Biochemist: The target is an MmcQ/YjbR family DNA-binding protein from Brevundimonas.

Target sequence: MTIEDVERYCLSLKAAVAERPFGPSLLVFKVGGKIFALLNEAEANVSFKASDIANELLREQGRARRAPYLPRGGWLNVEHLDAWHQDELNELIHWSYQRVTASLTRQARKDLGL

Starting minibinder: MSREELVREEFRRLAEIQEKVRRGEDPDEVERELQELIDEMLNSGALNERTFSEAMEKYQEILDEIDARRAQ

In silico complex, binder last:
């Protein structure tokens, strides 16, 4: 995958928006005001929430690392985007999106059409 | 509440959590509180590039103190 592929996929998710609140290099994807992915465009890596199983498995395999700014809380960081199949990485990002949307209030989900 | 007031309150709450670590409160509960606050700070829209960097440095500092307490 490329940086552009990651951005395109994140923005294809319903009600997703992108912002740069923390500086020009970090593209932050939100749904309902909550972050589900952070894309570092300068370094070509992406951070997202992952299940405990995915976190353990991917880090043990050397395919992911703890997110640089978020070492706890279930955040993974993926480098070498060109080594990832789109379906595989998109599925991981989608899980993060779903976890975040599940944490929204019932009214917030209704307002966003979720 | 103004953006500046919200940021000041968020950092005050980080300092309170750090004091709980230093008082020897349950590290699992304190870490859970820390994670909830960090998520809130990231999502609030109040942080800018500089205060984001400061918050992440404080986050790591508190995590290091929690880990040190668990090792004792």
């Amino acid at each position: 995958m490329t940086i552009e592929d990651v951005e395109r996929y994140c923005l294809s998710l319903k009600a997703a928006v992108a912002e740069r609140p923390f500086g020009p290099s970090l593209l932050v994807f939100k749904v309902g005001g909550k972050i589900f992915a952070l894309l570092n465009e300068a370094e070509a890596n992406v951070s997202f929430k992952a299940s405990d199983i995915a976190n353990e498995l991917l880090r043990e395999q050397g395919r992911a690392r703890r997110a640089p700014y978020l070492p706890r809380g279930g955040w993974l960081n993926v480098e070498h985007l060109d080594a990832w199949h789109q379906d595989e990485l998109n599925e991981l990002i989608h899980w993060s999106y779903q976890r975040v949307t599940a944490s929204l209030t019932r009214q917030a989900r209704k307002d966003l059409g979720l | 509440m103004s953006r500046e007031e919200l940021v000041r309150e968020e950092f005050r709450r980080l300092a309170e959590i750090q004091e709980k670590v230093r008082r020897g409160e349950d590290p699992d509960e304190v870490e859970r509180e820390l994670q909830e606050l960090i998520d809130e700070m990231l999502n609030s829209g109040a942080l800018n590039e500089r205060t984001f960097s400061e918050a992440m440095e404080k986050y790591q500092e508190i995590l290091d103190e929690i880990d040190a307490r668990r090792a004792q």

Structural biologist: All structures here are computed, and each mutation's effect is inferred from how a model rates the predicted interface, not from measurement.

Biochemist: Take the binder mutations E31R+I38V+L42A+N43K. On the target, E31 forms a salt bridge with R72, I38 grazes L70, and L42 rests on F22 and L70. N43 meets target K34 and hydrogen-bonds to the I35 backbone.

Structural biologist: This mutant is expected to hurt badly, so the starting design remains our reference for comparison. No reliable pose emerges. Positive charges facing target R72 and K34 could be responsible, as could smaller hydrophobic side chains.

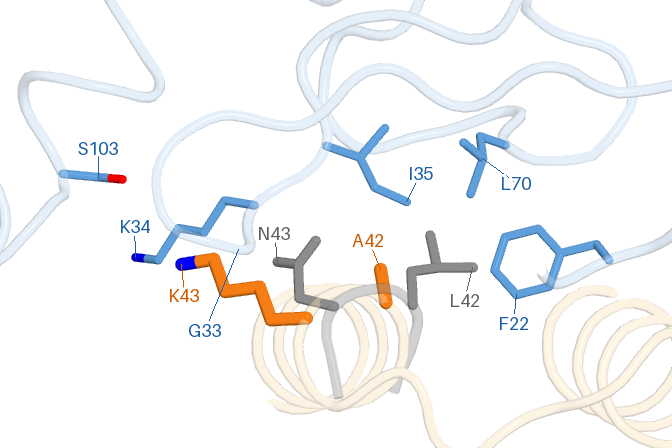
L42A and N43K overlaid on the reference pose near target F22, K34, I35 and L70, with old side chains gray, new ones orange and target residues blue. Only one of the repeated predictions is pictured each time, with dashes for its possible hydrogen bonds; the text goes by what most predictions agree on, which may be fewer bonds.

Biochemist: What about N43Y alone, replacing that hydrogen bond partner of target I35?

Structural biologist: It is expected to hurt severely, and the model cannot place the binder with confidence. A bulky ring probably cannot fit where a short polar group reaches the target's backbone.

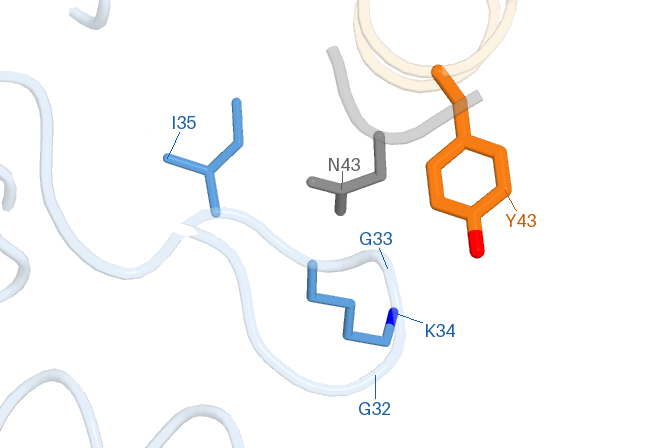
N43Y beside target G33, K34 and I35.

Biochemist: And N43G+L47F+E49R+Q60H? Besides N43's contacts, loop residue L47 touches target F22, E49 lies against target F22 and G23, and Q60 brushes target P71.

Structural biologist: Together they are expected to hurt a great deal, leaving the pose uncertain. Glycine has no side chain to hydrogen-bond with, but the other mutations may contribute.

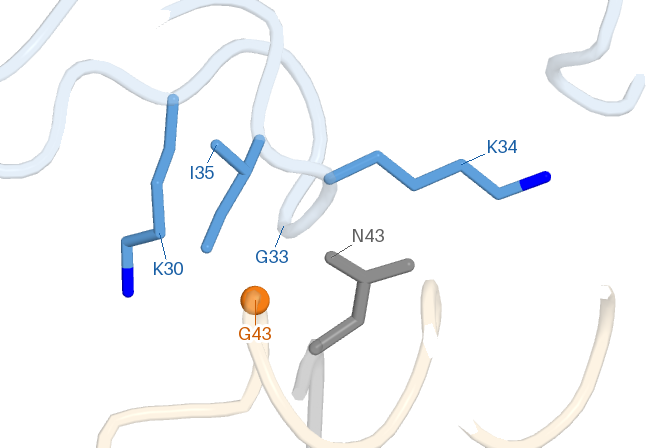
N43G near target K30, K34 and I35.

Biochemist: Consider I38F+E49Q+M56F+D67E. I38 skims target L70, E49 meets target F22 and G23, M56 leans on target Y69, and D67 pairs with target R72.

Structural biologist: Expect these to hurt considerably. The binder docks differently: F38 touches target I35, and F56 sits among target I35, L38, L70 and W75. Q49 keeps only target F22, and E67 has no lasting partner. The new rings may favor another arrangement, at the cost of that salt bridge.

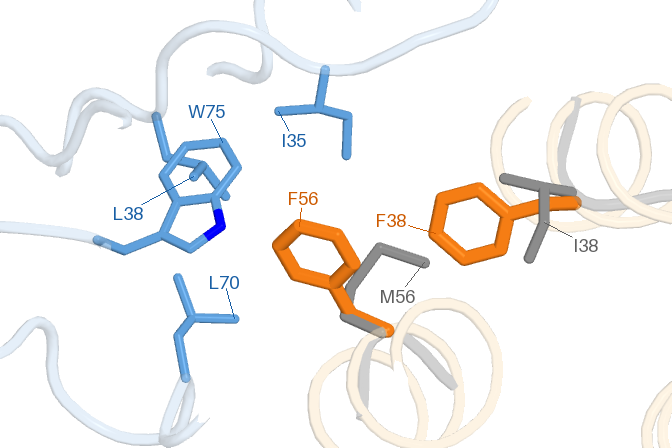
M56F and I38F near target I35, L38, L70 and W75, with the old binder overlaid on the new pose.

Biochemist: How does E31V+E49M+Q60E+L63F fare? E31 and L63 both contact target R72, L63 and more faintly Q60 touch target P71, and E49 borders target F22 and G23.

Structural biologist: It is expected to hurt heavily, with no dependable docking. Valine cannot form the salt bridge, and phenylalanine might crowd the target's loop, though neither effect is isolated.

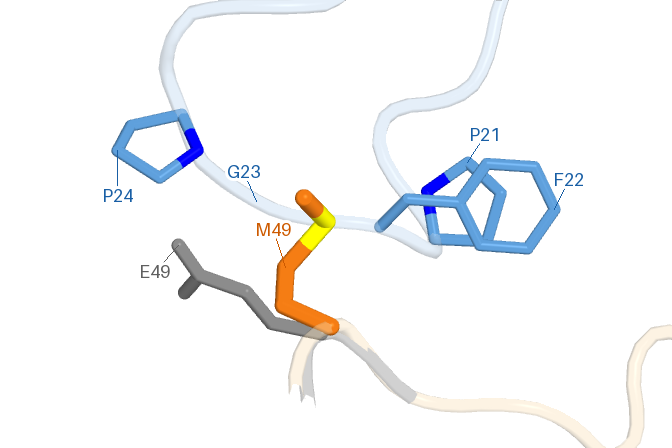
E49M overlaid on the reference pose beside target F22, G23 and P24.

Biochemist: Now F52R. The phenylalanine nestles among target F22, L26 and Y69.

Structural biologist: That one mutation is expected to hurt greatly. The complex becomes uncertain, probably because a charged group suits this hydrophobic, aromatic patch poorly.

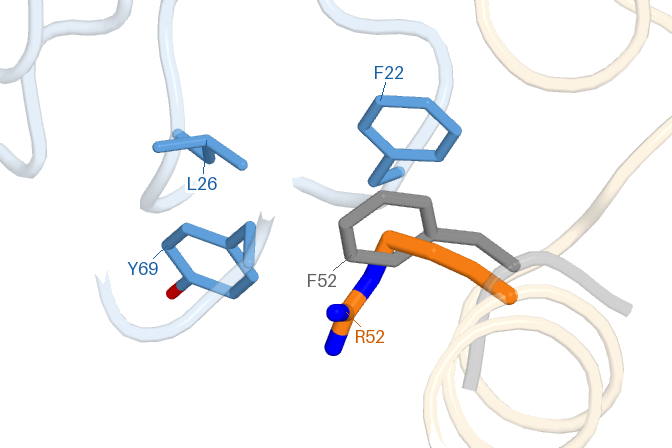
F52R with target F22, L26 and Y69.

Biochemist: What does E29A do? E29, in the binder's second helix, has no consistent contact with the target.

Structural biologist: It is expected to make little difference, and we leave it behind. Alanine finds no partner either, as fits a position outside the interface.

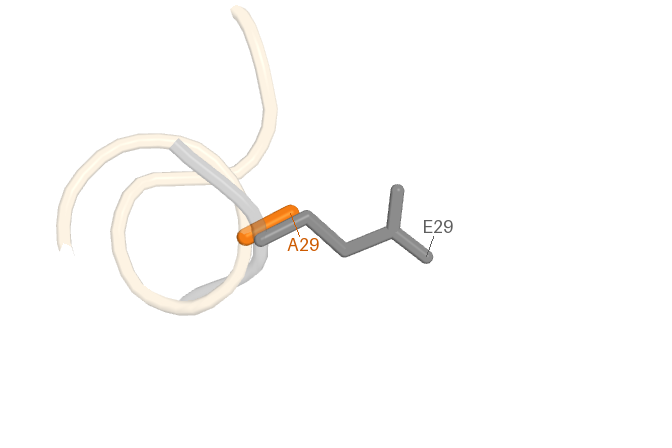
E29A, with no target residue close enough to draw.

Biochemist: And Q60K, in the third helix, where glutamine just reaches target P71?

Structural biologist: This is expected to help, and the mutant becomes the reference. K60 holds no persistent contact with the target, so the contacts don't explain the gain.

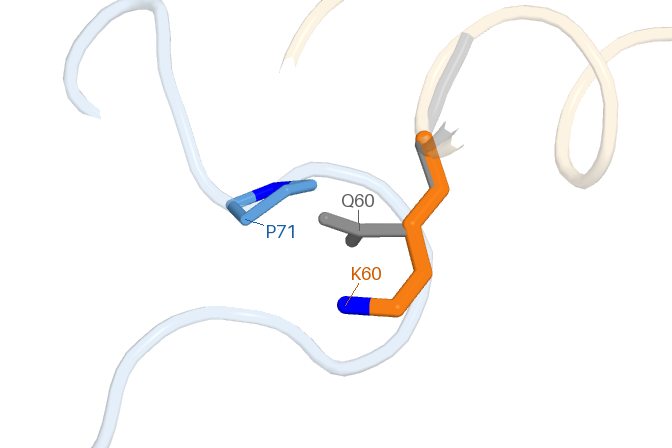
Q60K near target P71.

Biochemist: Try N43D, at the asparagine that touches target K34 and bonds to the I35 backbone.

Structural biologist: The expected effect is roughly neutral, so the reference stands. Aspartate preserves both contacts. It has nearly asparagine's shape and also accepts hydrogen bonds, which may explain why it fits where tyrosine does not.

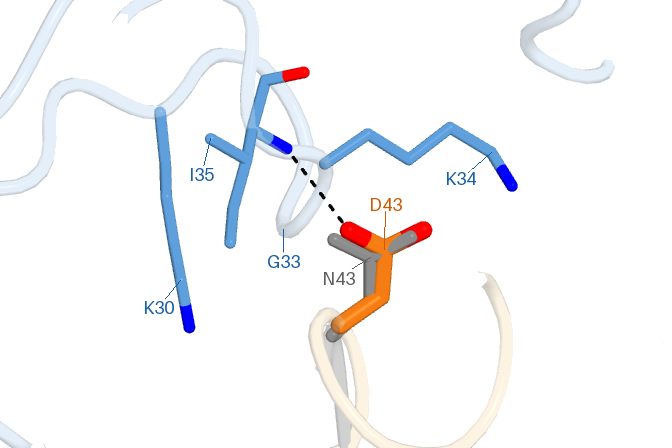
N43D with target K30, K34 and I35.

Biochemist: What about F52M+L63I+D67R+R70Y? F52 occupies the target's F22, L26 and Y69 patch. Around target R72, L63 makes contact, D67 forms a salt bridge, and binder R70 brings a like charge close.

Structural biologist: The set is expected to hurt sharply, and no pose is convincing. R70Y removes one possible repulsion, but D67R turns an attraction into another. Losing the ring at 52 may also matter.

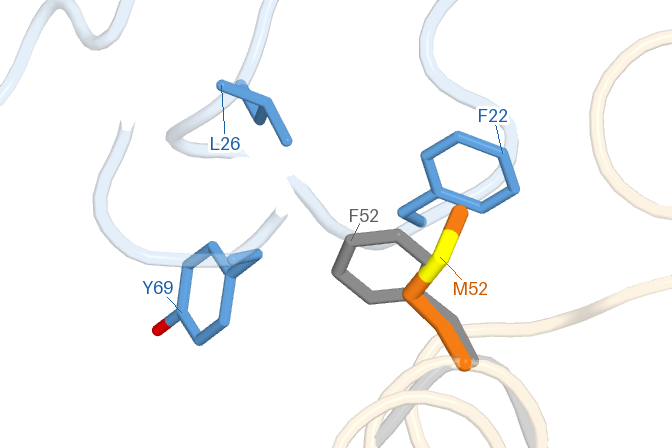
F52M overlaid on the reference pose near target F22, L26 and Y69.

Biochemist: Take F52L+M56R+L63G+D67G. F52 and M56 share target Y69, while L63 and D67 engage target R72.

Structural biologist: These are expected to hurt badly, with the binder's placement unresolved. The glycines remove side chains that hold target R72 and could loosen the helix, while arginine puts charge beside a largely hydrophobic patch.

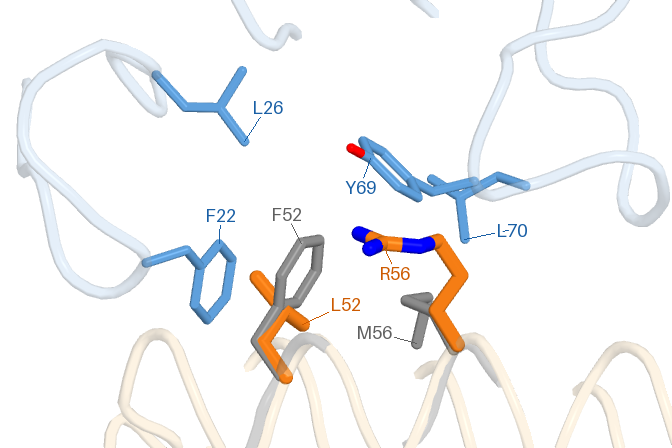
F52L and M56R overlaid on the reference pose by target F22, L26, Y69 and L70.

Biochemist: And L42H alone, where leucine lies against target F22 and L70?

Structural biologist: Histidine is expected to hurt severely. The model loses confidence in the docking, suggesting that a polar ring cannot replace leucine between those hydrophobic side chains.

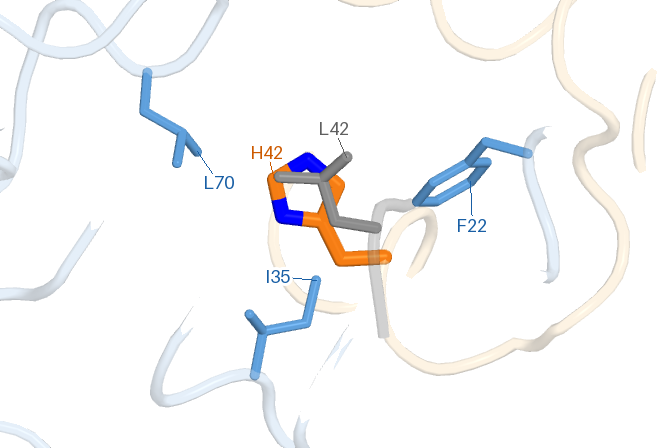
L42H among target F22, I35 and L70.

Biochemist: How about Q35V? In the reference, Q35 sits against target G73.

Structural biologist: Valine is expected to help, so this mutant is the new reference, keeping Q60K. V35 only grazes target R72 and G73, but binder E31 now also nestles against R72. Perhaps the shorter side chain lets that arginine settle.

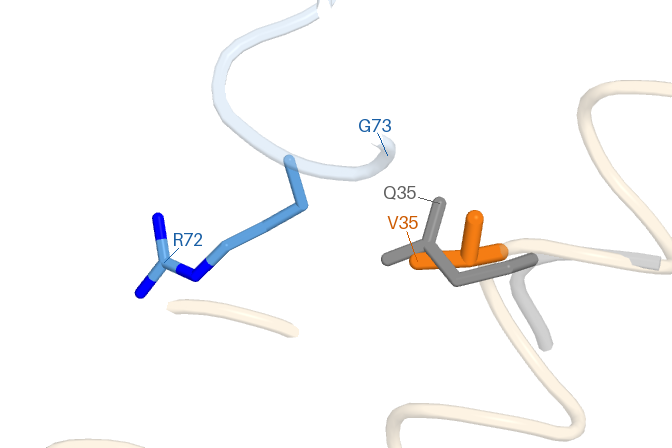
Q35V beside target R72 and G73.

Biochemist: Consider V35A+L42E+F52N+L63A. V35 brushes target R72 and G73, L42 and F52 cover the hydrophobic patch around target F22, and L63 touches target P71 and R72.

Structural biologist: Expect this to hurt greatly. No trustworthy pose remains. Polar groups at 42 and 52 are plausible causes, echoing L42H and F52R, though the alanines also remove contact surface.

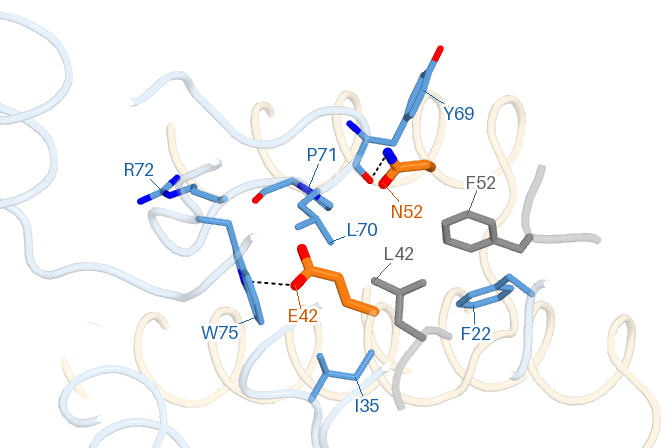
L42E and F52N near target F22, I35, Y69 and L70.

Biochemist: What about D39E+N43D+E49Q+M56V? D39 forms a salt bridge with target K49, N43 engages target K34 and I35, E49 meets target F22 and G23, and M56 touches target Y69.

Structural biologist: The combination is expected to help, and all of it enters the reference. E39 keeps the salt bridge and now touches and hydrogen-bonds to target W75. D43 adds a backbone hydrogen bond with target K30, while Q49 and V56 retain their predecessors' contacts. Elsewhere, I38 settles onto target L70, and K60 touches target P71 and hydrogen-bonds to the P68 backbone. Glutamate's extra reach may matter, but no mutation can take sole credit, and N43D alone changes little.

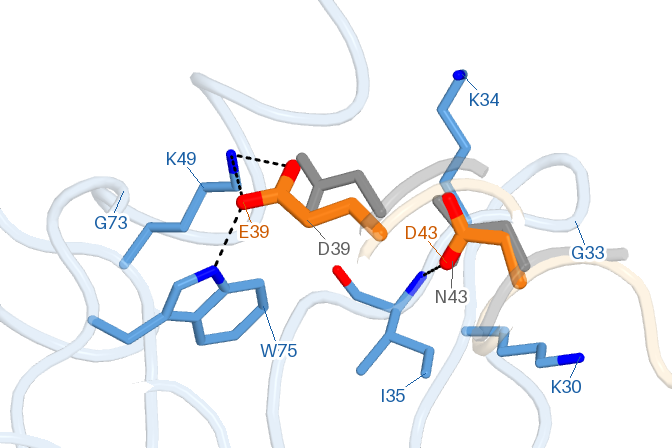
N43D and D39E with target K30, K34, I35, K49 and W75.

Biochemist: And I38M+L42Q+Q49Y+V56Y? I38 and L42 rest on target L70, L42 and Q49 on target F22, Q49 also on target G23, and V56 on target Y69.

Structural biologist: This mutant is expected to hurt heavily, and its pose is unreliable. Glutamine again makes position 42 polar, and the tyrosines may be too bulky.

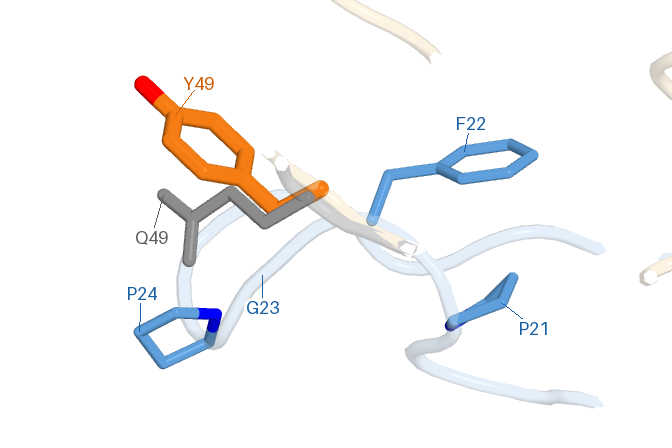
Q49Y overlaid on the reference pose beside target F22, G23 and P24.

Biochemist: Which design comes out best overall?

Structural biologist: The one carrying Q35V+D39E+N43D+E49Q+M56V+Q60K. It is predicted to be far better than the start, with a confidently modelled interface.

Its sequence is: MSREELVREEFRRLAEIQEKVRRGEDPDEVERELVELIEEMLDSGALNQRTFSEAVEKYKEILDEIDARRAQ

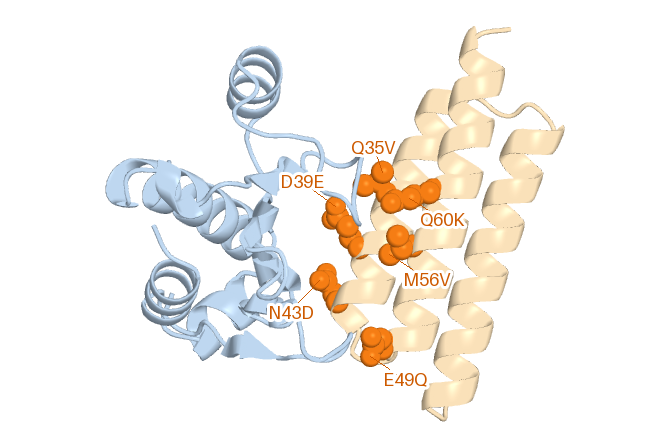
The whole final complex, with the target pale blue, the binder pale orange and side chains differing from the start as orange spheres.

Biochemist: So what does this target want from a binder?

Structural biologist: The predictions favor hydrophobic cover for target F22, L26, Y69, L70 and P71. Binder L42 and F52 anchor it, supported by I38, L47, V56 and Y59. Position 43 suits a short hydrogen bond acceptor, asparagine or aspartate, facing the target's I35 backbone.

Around that core, they favor acids at binder 31 and 67 and leucine at 63 for target R72, and glutamate at 39 for target K49 and W75, although these positions are only varied in combinations. Valine at 35 and lysine at 60 each improve the prediction individually.

The clearest things to avoid are polar or charged side chains at binder 42 and 52, and bulk at 43. Large rings at 56 and the loss of either acid facing target R72 also accompany poor predictions, but always alongside other mutations.